# Side-chain preferences of a nanobody against a Spirochaetota protein

The target was a cytoplasmic protein from Spirochaetota, possibly a single domain of it.

Target sequence: MDIELLKKIAAYRMPFGKYSGRLLLQIPDEYFIWFSHKGYPEGELGEIMQIVYQLKVDGLTYLFDTLR

Starting nanobody sequence: QVQLVESGGGVVQPGRSLRLSCAASGSISSVFAMGWYRQAPGKQRELVASISISGDRTNYADSVKGRFTISRDNSKNTMYLQMNSLKPEDTAVYYCYAYVIIRTSSGRLILTGYWGQGTQVTVSS

Computed backbone of the complex, before any changes:
């Protein structure tokens, strides 16, 4: 298990927009849905947003409760 | 690569129990969670239960809470699903799934995973 990658995801914050400064794990699902239609940001931000959203859909965000 | 082999499916009467097993092998150090999915004929695949690789965190679909229990034996790299009080609506192919996060050759981070072959569970009188 790559624990450092999981810790990075758990601590990742939105750098702009309505939820600037908010942990991605704490952003409402609707914001991720909007990006899924418009296109996620390029680069690592967009990659992690897609991971976070899929984990939200699969009910797995509880795995990060002990990594934050 | 991670290989997953399910077992324990079968045909049972309503109200009976089955225990599914999923043996994991290969490069399992990258797996951070595992789960059971099921797919009934004509329906989309749905999450049934998930478990952290340590075994200390679990999640269940509402339709199975109180009847199904997911567990892991870390010494055997095996995940289990104990299915009690089975109902006809539990009839499906059950799939084991292992969750990984990888960096592709281009450097991109993705959530992906590995599927087992599936095992049939049929609940019928």
């Amino acid at each position: 298990m790559d624990i450092e990658l999981l810790k990075k995801i758990a601590a990742y914050r939105m750098p702009f927009g309505k939820y600037s400064g908010r942990l991605l794990l704490q952003i409402p699902d609707e914001y991720f849905i909007w990006f899924s239609h418009k296109g996620y940001p390029e680069g690592e931000l967009g990659e992690i947003m897609q991971i976070v959203y899929q984990l939200k859909v699969d009910g797995l965000t509880y795995l990060f409760d002990t990594l934050r | 690569q991670v290989q997953l082999v399910e077992s324990g499916g079968g045909v049972v009467q309503p109200g009976r129990s089955l225990r599914l097993s999923c043996a994991a092998s290969g490069s399992i150090s990258s797996v951070f969670a595992m789960g059971w999915y099921r797919q009934a004929p004509g329906k989309q695949r749905e999450l049934v239960a998930s478990i952290s690789i340590s075994g200390d965190r679990t999640n269940y679909a509402d339709s199975v809470k109180g009847r199904f229990t997911i567990s892991r034996d870390n010494s055997k790299n095996t995940m289990y699903l104990q299915m009690n009080s089975l109902k006809p609506e539990d009839t499906a192919v059950y799939y084991c799934y292992a969750y990984v996060i990888i960096r592709t050759s281009s450097g991109r981070l993705i959530l992906t995973g590995y599927w087992g072959q599936g095992t049939q569970v049929t609940v019928s009188s």

The site comprised the target's N-terminus and helical residues within L5–I9 and E44–F64. Numbering is sequential along each chain, without an antibody scheme. All structures and binding effects, however plausible, were computed rather than measured. Each trial mutated the best binder so far, called the working design, and was compared with it.

## 1. L109I+I110V

In CDR3, L109 packed against target L5 and I48 and made a backbone hydrogen bond to E47, while I110 grazed target I51. Introducing L109I+I110V improved predicted binding, and both were carried forward. I109 kept those contacts and added target E44 and I51, whereas V110 stayed peripheral. Isoleucine may have fitted the hydrophobic patch better, although neither mutation was tested alone.

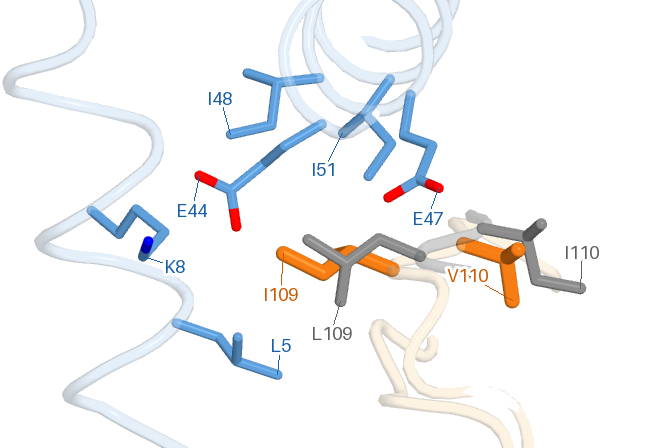
L109I+I110V near target L5, I48 and I51, with old side chains gray, new ones orange and target residues blue. Throughout, dashed lines are the polar contacts of just the one model drawn; the discussion ignores those that don't recur across predictions.

## 2. R108N+I109N

R108 rested on target E47, beside the hydrophobic contacts of I109. With R108N+I109N, the target was predicted to be held far more weakly. N108 hardly reached target E47; N109 gained a hydrogen bond to it but lost I48 and I51. That bond probably could not repay the lost packing.

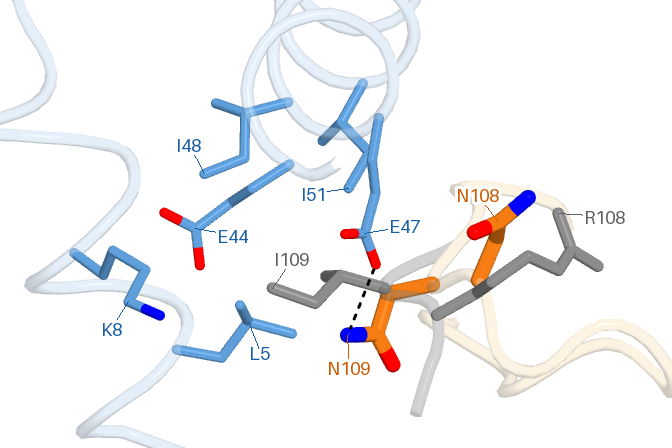
R108N+I109N near target E47, I48 and I51.

## 3. I51V

The binder's I51, in CDR2, only brushed target Y62. When the binder carried I51V, its predicted affinity held steady, and the mutation was not kept. Valine grazed target Y62 and L63, suggesting a similarly marginal role.

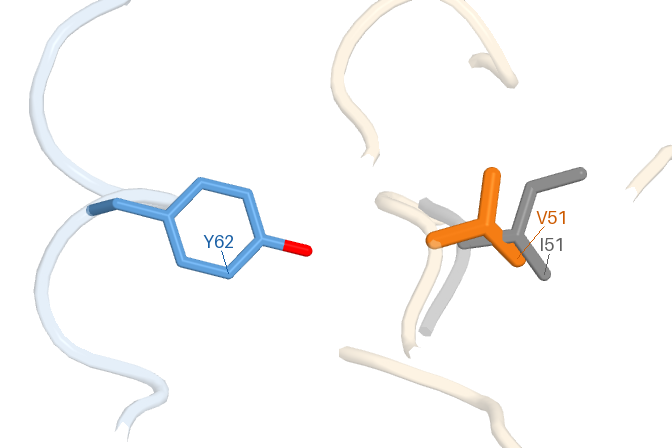
I51V beside target Y62.

## 4. S52F+I109M

S52 in CDR2 lightly touched target L63, while I109 occupied the patch around target I48. The result for S52F+I109M was a large deterioration in predicted binding. No reliable bound arrangement emerged, so contacts could not explain the loss or assign it to either mutation.

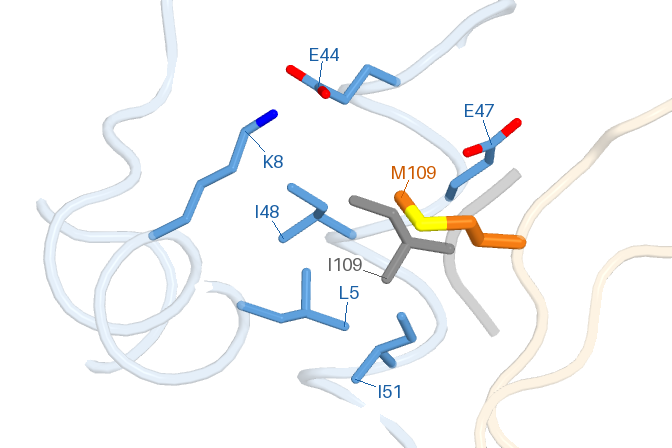
I109M with target L5, I48 and I51.

## 5. S50M+N59W

S50 hydrogen-bonded to target Y62, and the binder's N59 packed against it. Introduced together, S50M+N59W impaired predicted binding. W59 still lay against target Y62, but M50 exchanged the hydrogen bond for packing on target L60. Losing the polar partner or adding bulk may have been responsible.

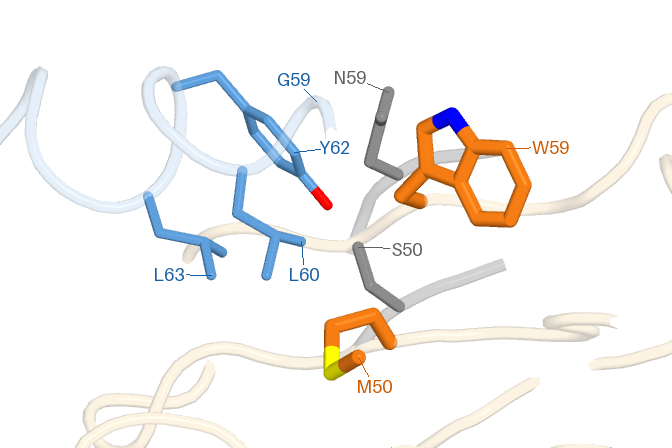
S50M+N59W near target L60 and Y62.

## 6. S29K+I109T

S29 in CDR1 shared a backbone hydrogen bond with target M1, and I109 contacted target L5, I48 and I51. Adopting S29K+I109T was expected to loosen the hold on the target greatly. The complex could not be modelled with confidence. Threonine, though branched like isoleucine, may have been too small and polar, but S29K could also have contributed.

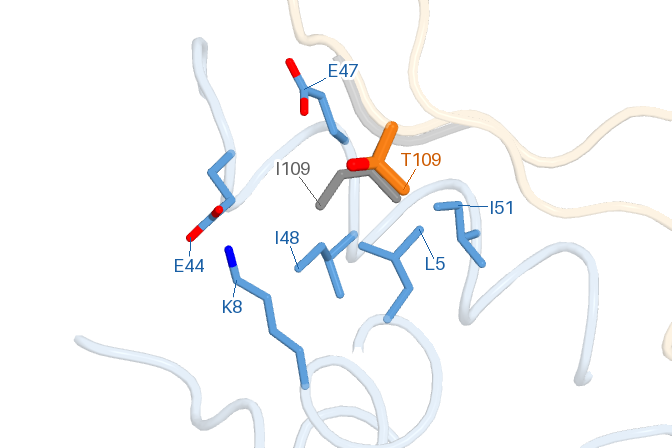
I109T with target L5, I48 and I51.

## 7. R103T

R103 in CDR3 packed against target L5, close to the like-charged K8. With the binder carrying R103T, predicted affinity fell. Threonine scarcely reached target L5, suggesting that arginine's long side chain was worth more than any repulsion cost.

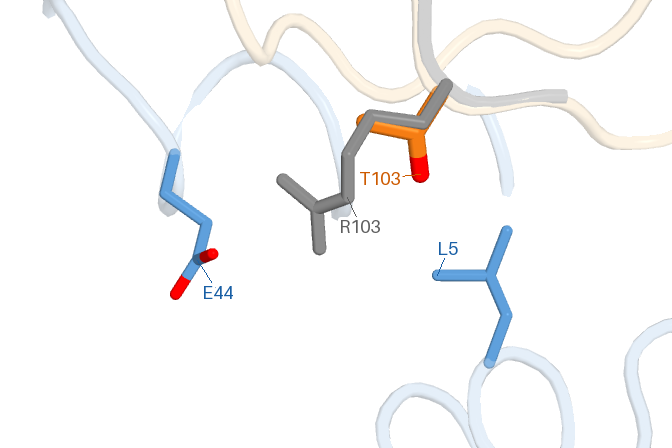
R103T near target L5 and E44.

## 8. A33V

A33 in CDR1 made only glancing contact with target L63. For A33V, the outcome was a large improvement in predicted binding, and it entered the working design. Valine packed against target L60 and L63, its two additional methyl groups probably filling hydrophobic space that alanine had left empty.

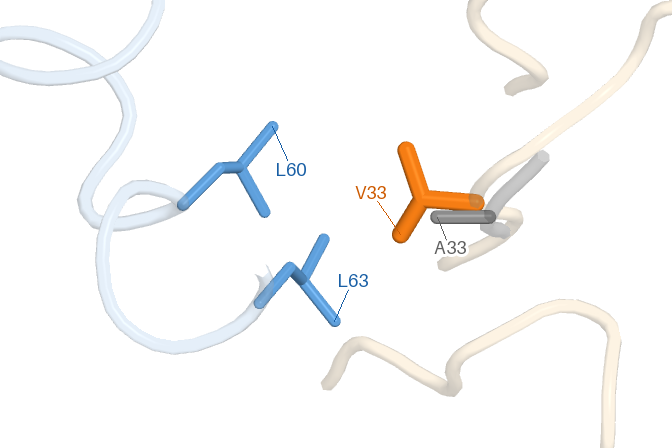
A33V beside target L60 and L63.

## 9. I53S

I53 in CDR2 lay against target M1. When introduced, I53S had no appreciable effect on predicted binding and was set aside. Serine kept only faint contact, so packing here on the possibly mobile terminus seemed dispensable.

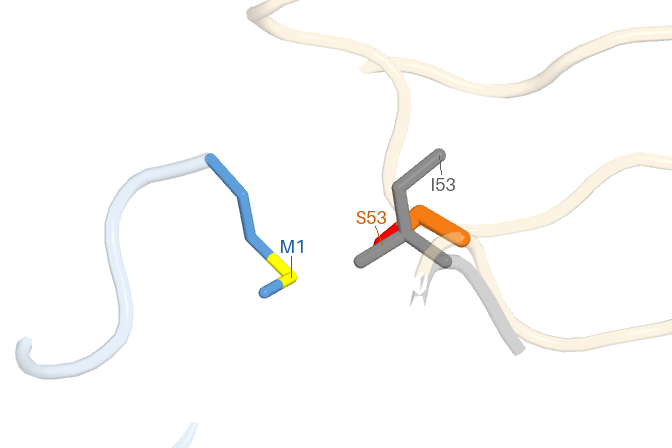
I53S beside target M1.

## 10. I102T

I102 in CDR3 skimmed target L5. With I102T, the target was predicted to be held more tightly, and the mutation was retained. Threonine touched target L5 just as lightly, and binder L111 lost its packing on target L55, so the contacts did not explain the gain.

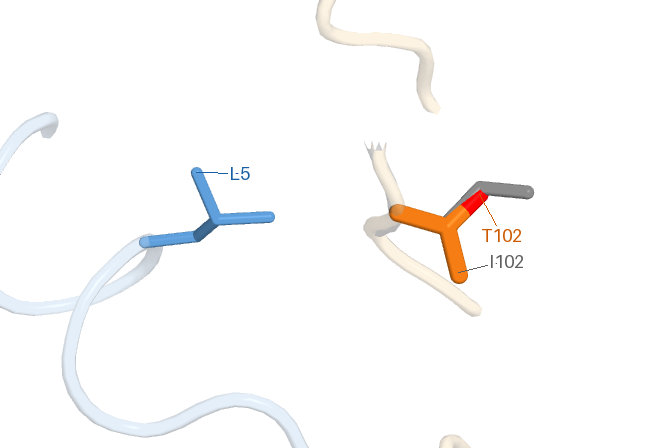
I102T beside target L5.

## 11. I53S

I53, still resting on target M1, was mutated again in the updated working design. With I53S, predicted affinity held steady, and isoleucine stayed. Serine once more gave up most of the contact at no evident cost.

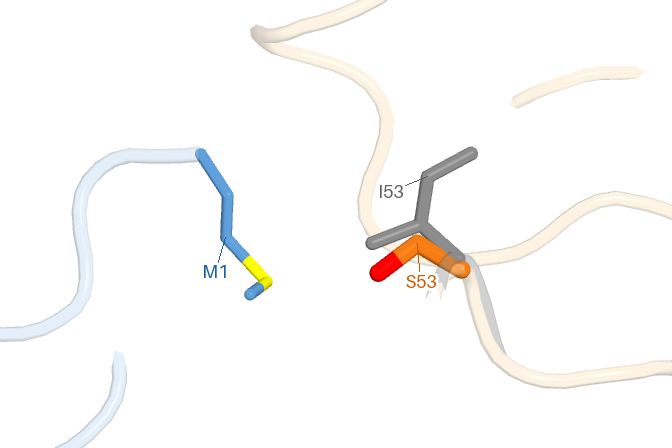
I53S with target M1.

## 12. R57L+T112L

R57 in CDR2 packed against target Y62 and hydrogen-bonded to its backbone; T112 in CDR3 had no persistent target contact. The outcome for R57L+T112L was improved predicted binding, and both were kept. L57 lost the hydrogen bond but packed against target Y62 and L63, while L112 remained outside the interface. Broader hydrophobic contact was a plausible cause, though an indirect effect of T112L remained possible.

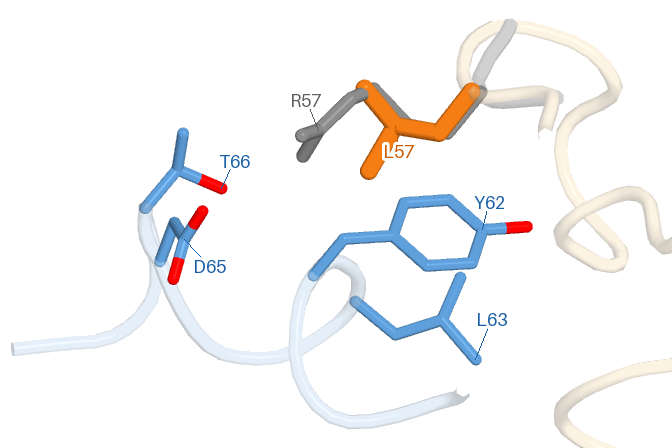
R57L near target Y62 and L63.

## 13. Y99F+R103T

Y99 in CDR3 packed against target D58 and L60 and hydrogen-bonded to D58. R103 touched target L5 and here formed a salt bridge with E44. Introducing Y99F+R103T impaired predicted binding. F99 preserved the packing without the hydrogen bond, while T103 lost the salt bridge and most contact with target L5. Because R103T had been unfavorable alone, the cost of removing the tyrosine hydroxyl remained uncertain.

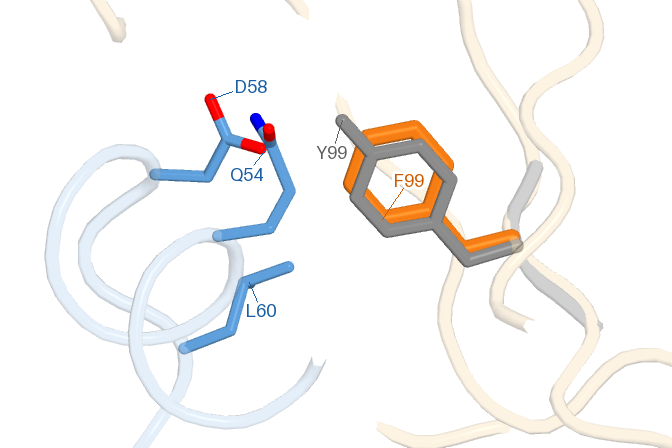
Y99F near target D58 and L60.

## 14. F32P+I109H

F32 in CDR1 contacted target M1, L6, L63 and F64, while I109 covered the patch around target I48. With F32P+I109H, the predicted hold on the target was far weaker. The binder shifted, P32 packed only against target L6, and H109 retained only the backbone bond to target E47. Removing two hydrophobic anchors at once probably displaced the interface.

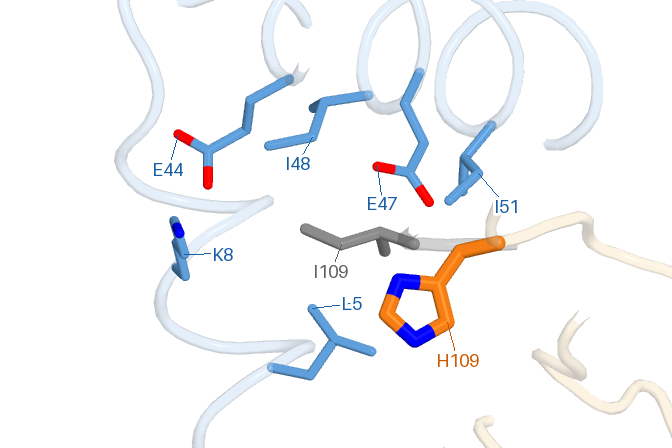
I109H with target L5, E47, I48 and I51.

## 15. S50G+I51V

S50 hydrogen-bonded to target Y62 through both backbone and side chain, and binder I51 grazed the same residue. When the binder carried S50G+I51V, predicted affinity fell. Both new residues merely brushed target Y62, although binder N59 gained a hydrogen bond to it. Since I51V alone had been neutral earlier, losing the serine was the likelier cause.

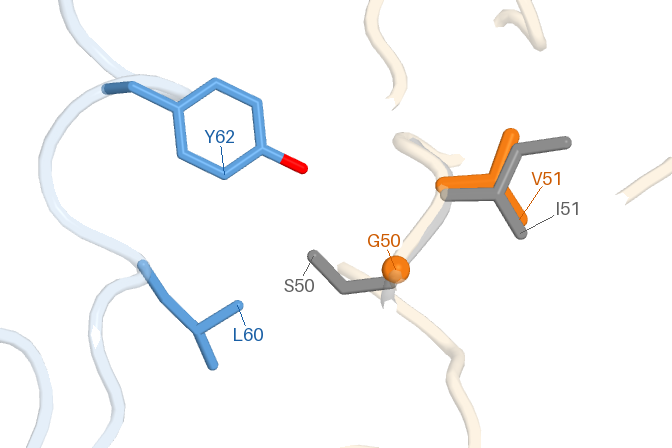
S50G+I51V near target L60 and Y62.

## 16. V31I+I53S

V31 in CDR1 skimmed target M1, against which I53 packed. For V31I+I53S, predicted binding held steady, and neither was adopted. Both replacements touched target M1 only faintly, again suggesting that these side chains contributed little.

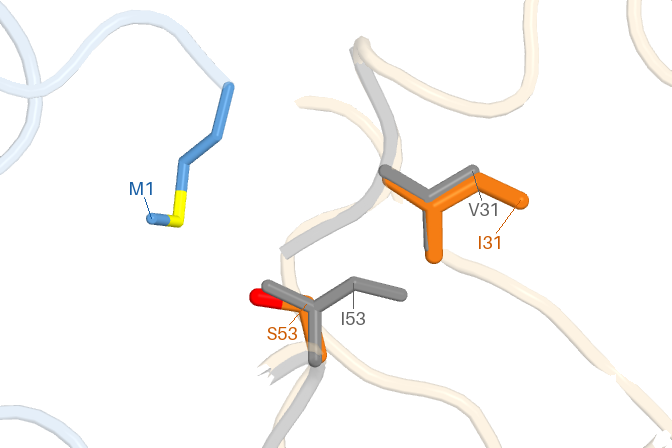
V31I+I53S beside target M1.

## 17. R108Y

R108 lay against target E47. Introducing R108Y left predicted binding essentially unchanged, and arginine was retained. Tyrosine packed against the same glutamate, implying that a positive charge was unnecessary there.

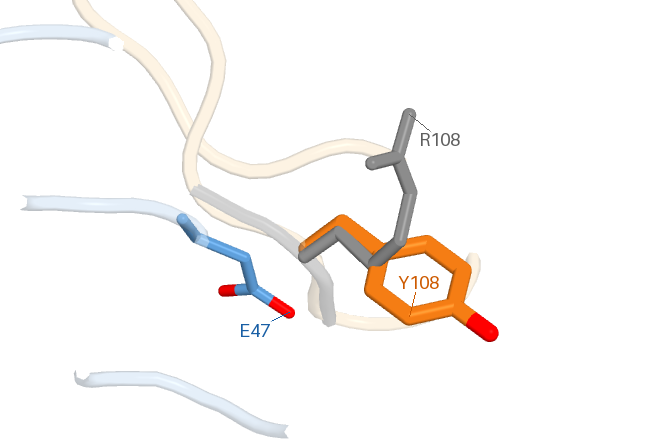
R108Y beside target E47.

## 18. S52A+Y99H

S52 brushed target Y62 and L63, while Y99 hydrogen-bonded to target D58 and packed against D58 and L60. With S52A+Y99H, the target was predicted to be held far more weakly. A52 grazed only target L63; H99 kept the hydrogen bond but lost both packing contacts. The smaller, more polar ring probably covered this surface poorly, although S52A was never tested alone.

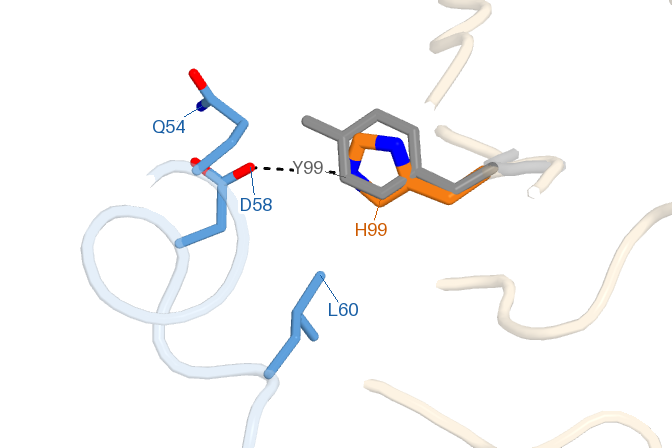
Y99H near target D58 and L60.

## The final design and the target's preferences

The best design combined A33V, R57L, I102T, L109I, I110V and T112L. It was predicted to bind far better than the starting nanobody, with a confidently modelled interface.

Final sequence: QVQLVESGGGVVQPGRSLRLSCAASGSISSVFVMGWYRQAPGKQRELVASISISGDLTNYADSVKGRFTISRDNSKNTMYLQMNSLKPEDTAVYYCYAYVITRTSSGRIVLLGYWGQGTQVTVSS

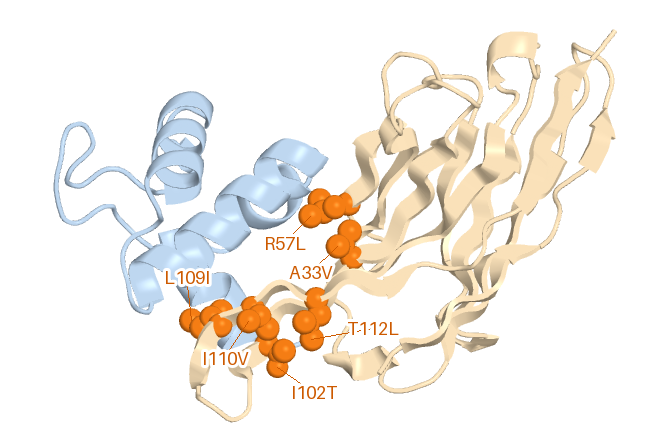
The final complex, with the target pale blue, the binder pale orange and side chains differing from the start as orange spheres.

The predictions favored close hydrophobic packing on two target patches. Around target L60, Y62 and L63, valine at binder position 33 gave the clearest gain, accompanied by phenylalanine at 32 and leucine at 57. Around target L5, I48 and I51, they favored isoleucine at binder position 109, with I101 and L111 packing nearby. Polar contacts were best supplied by binder S50 to target Y62, by Y99, which both packed on and bonded to target D58, and by the long R103 reaching target L5 and E44.

Binder positions 31, 51, 53 and 108 tolerated the substitutions described, and the peripheral position 102 preferred threonine for unclear reasons. The predictions argued against shortening R103 to threonine. Less certainly, because the mutations came in pairs, they also argued against replacing F32, S50, S52 or Y99, and against polar residues or methionine at 109.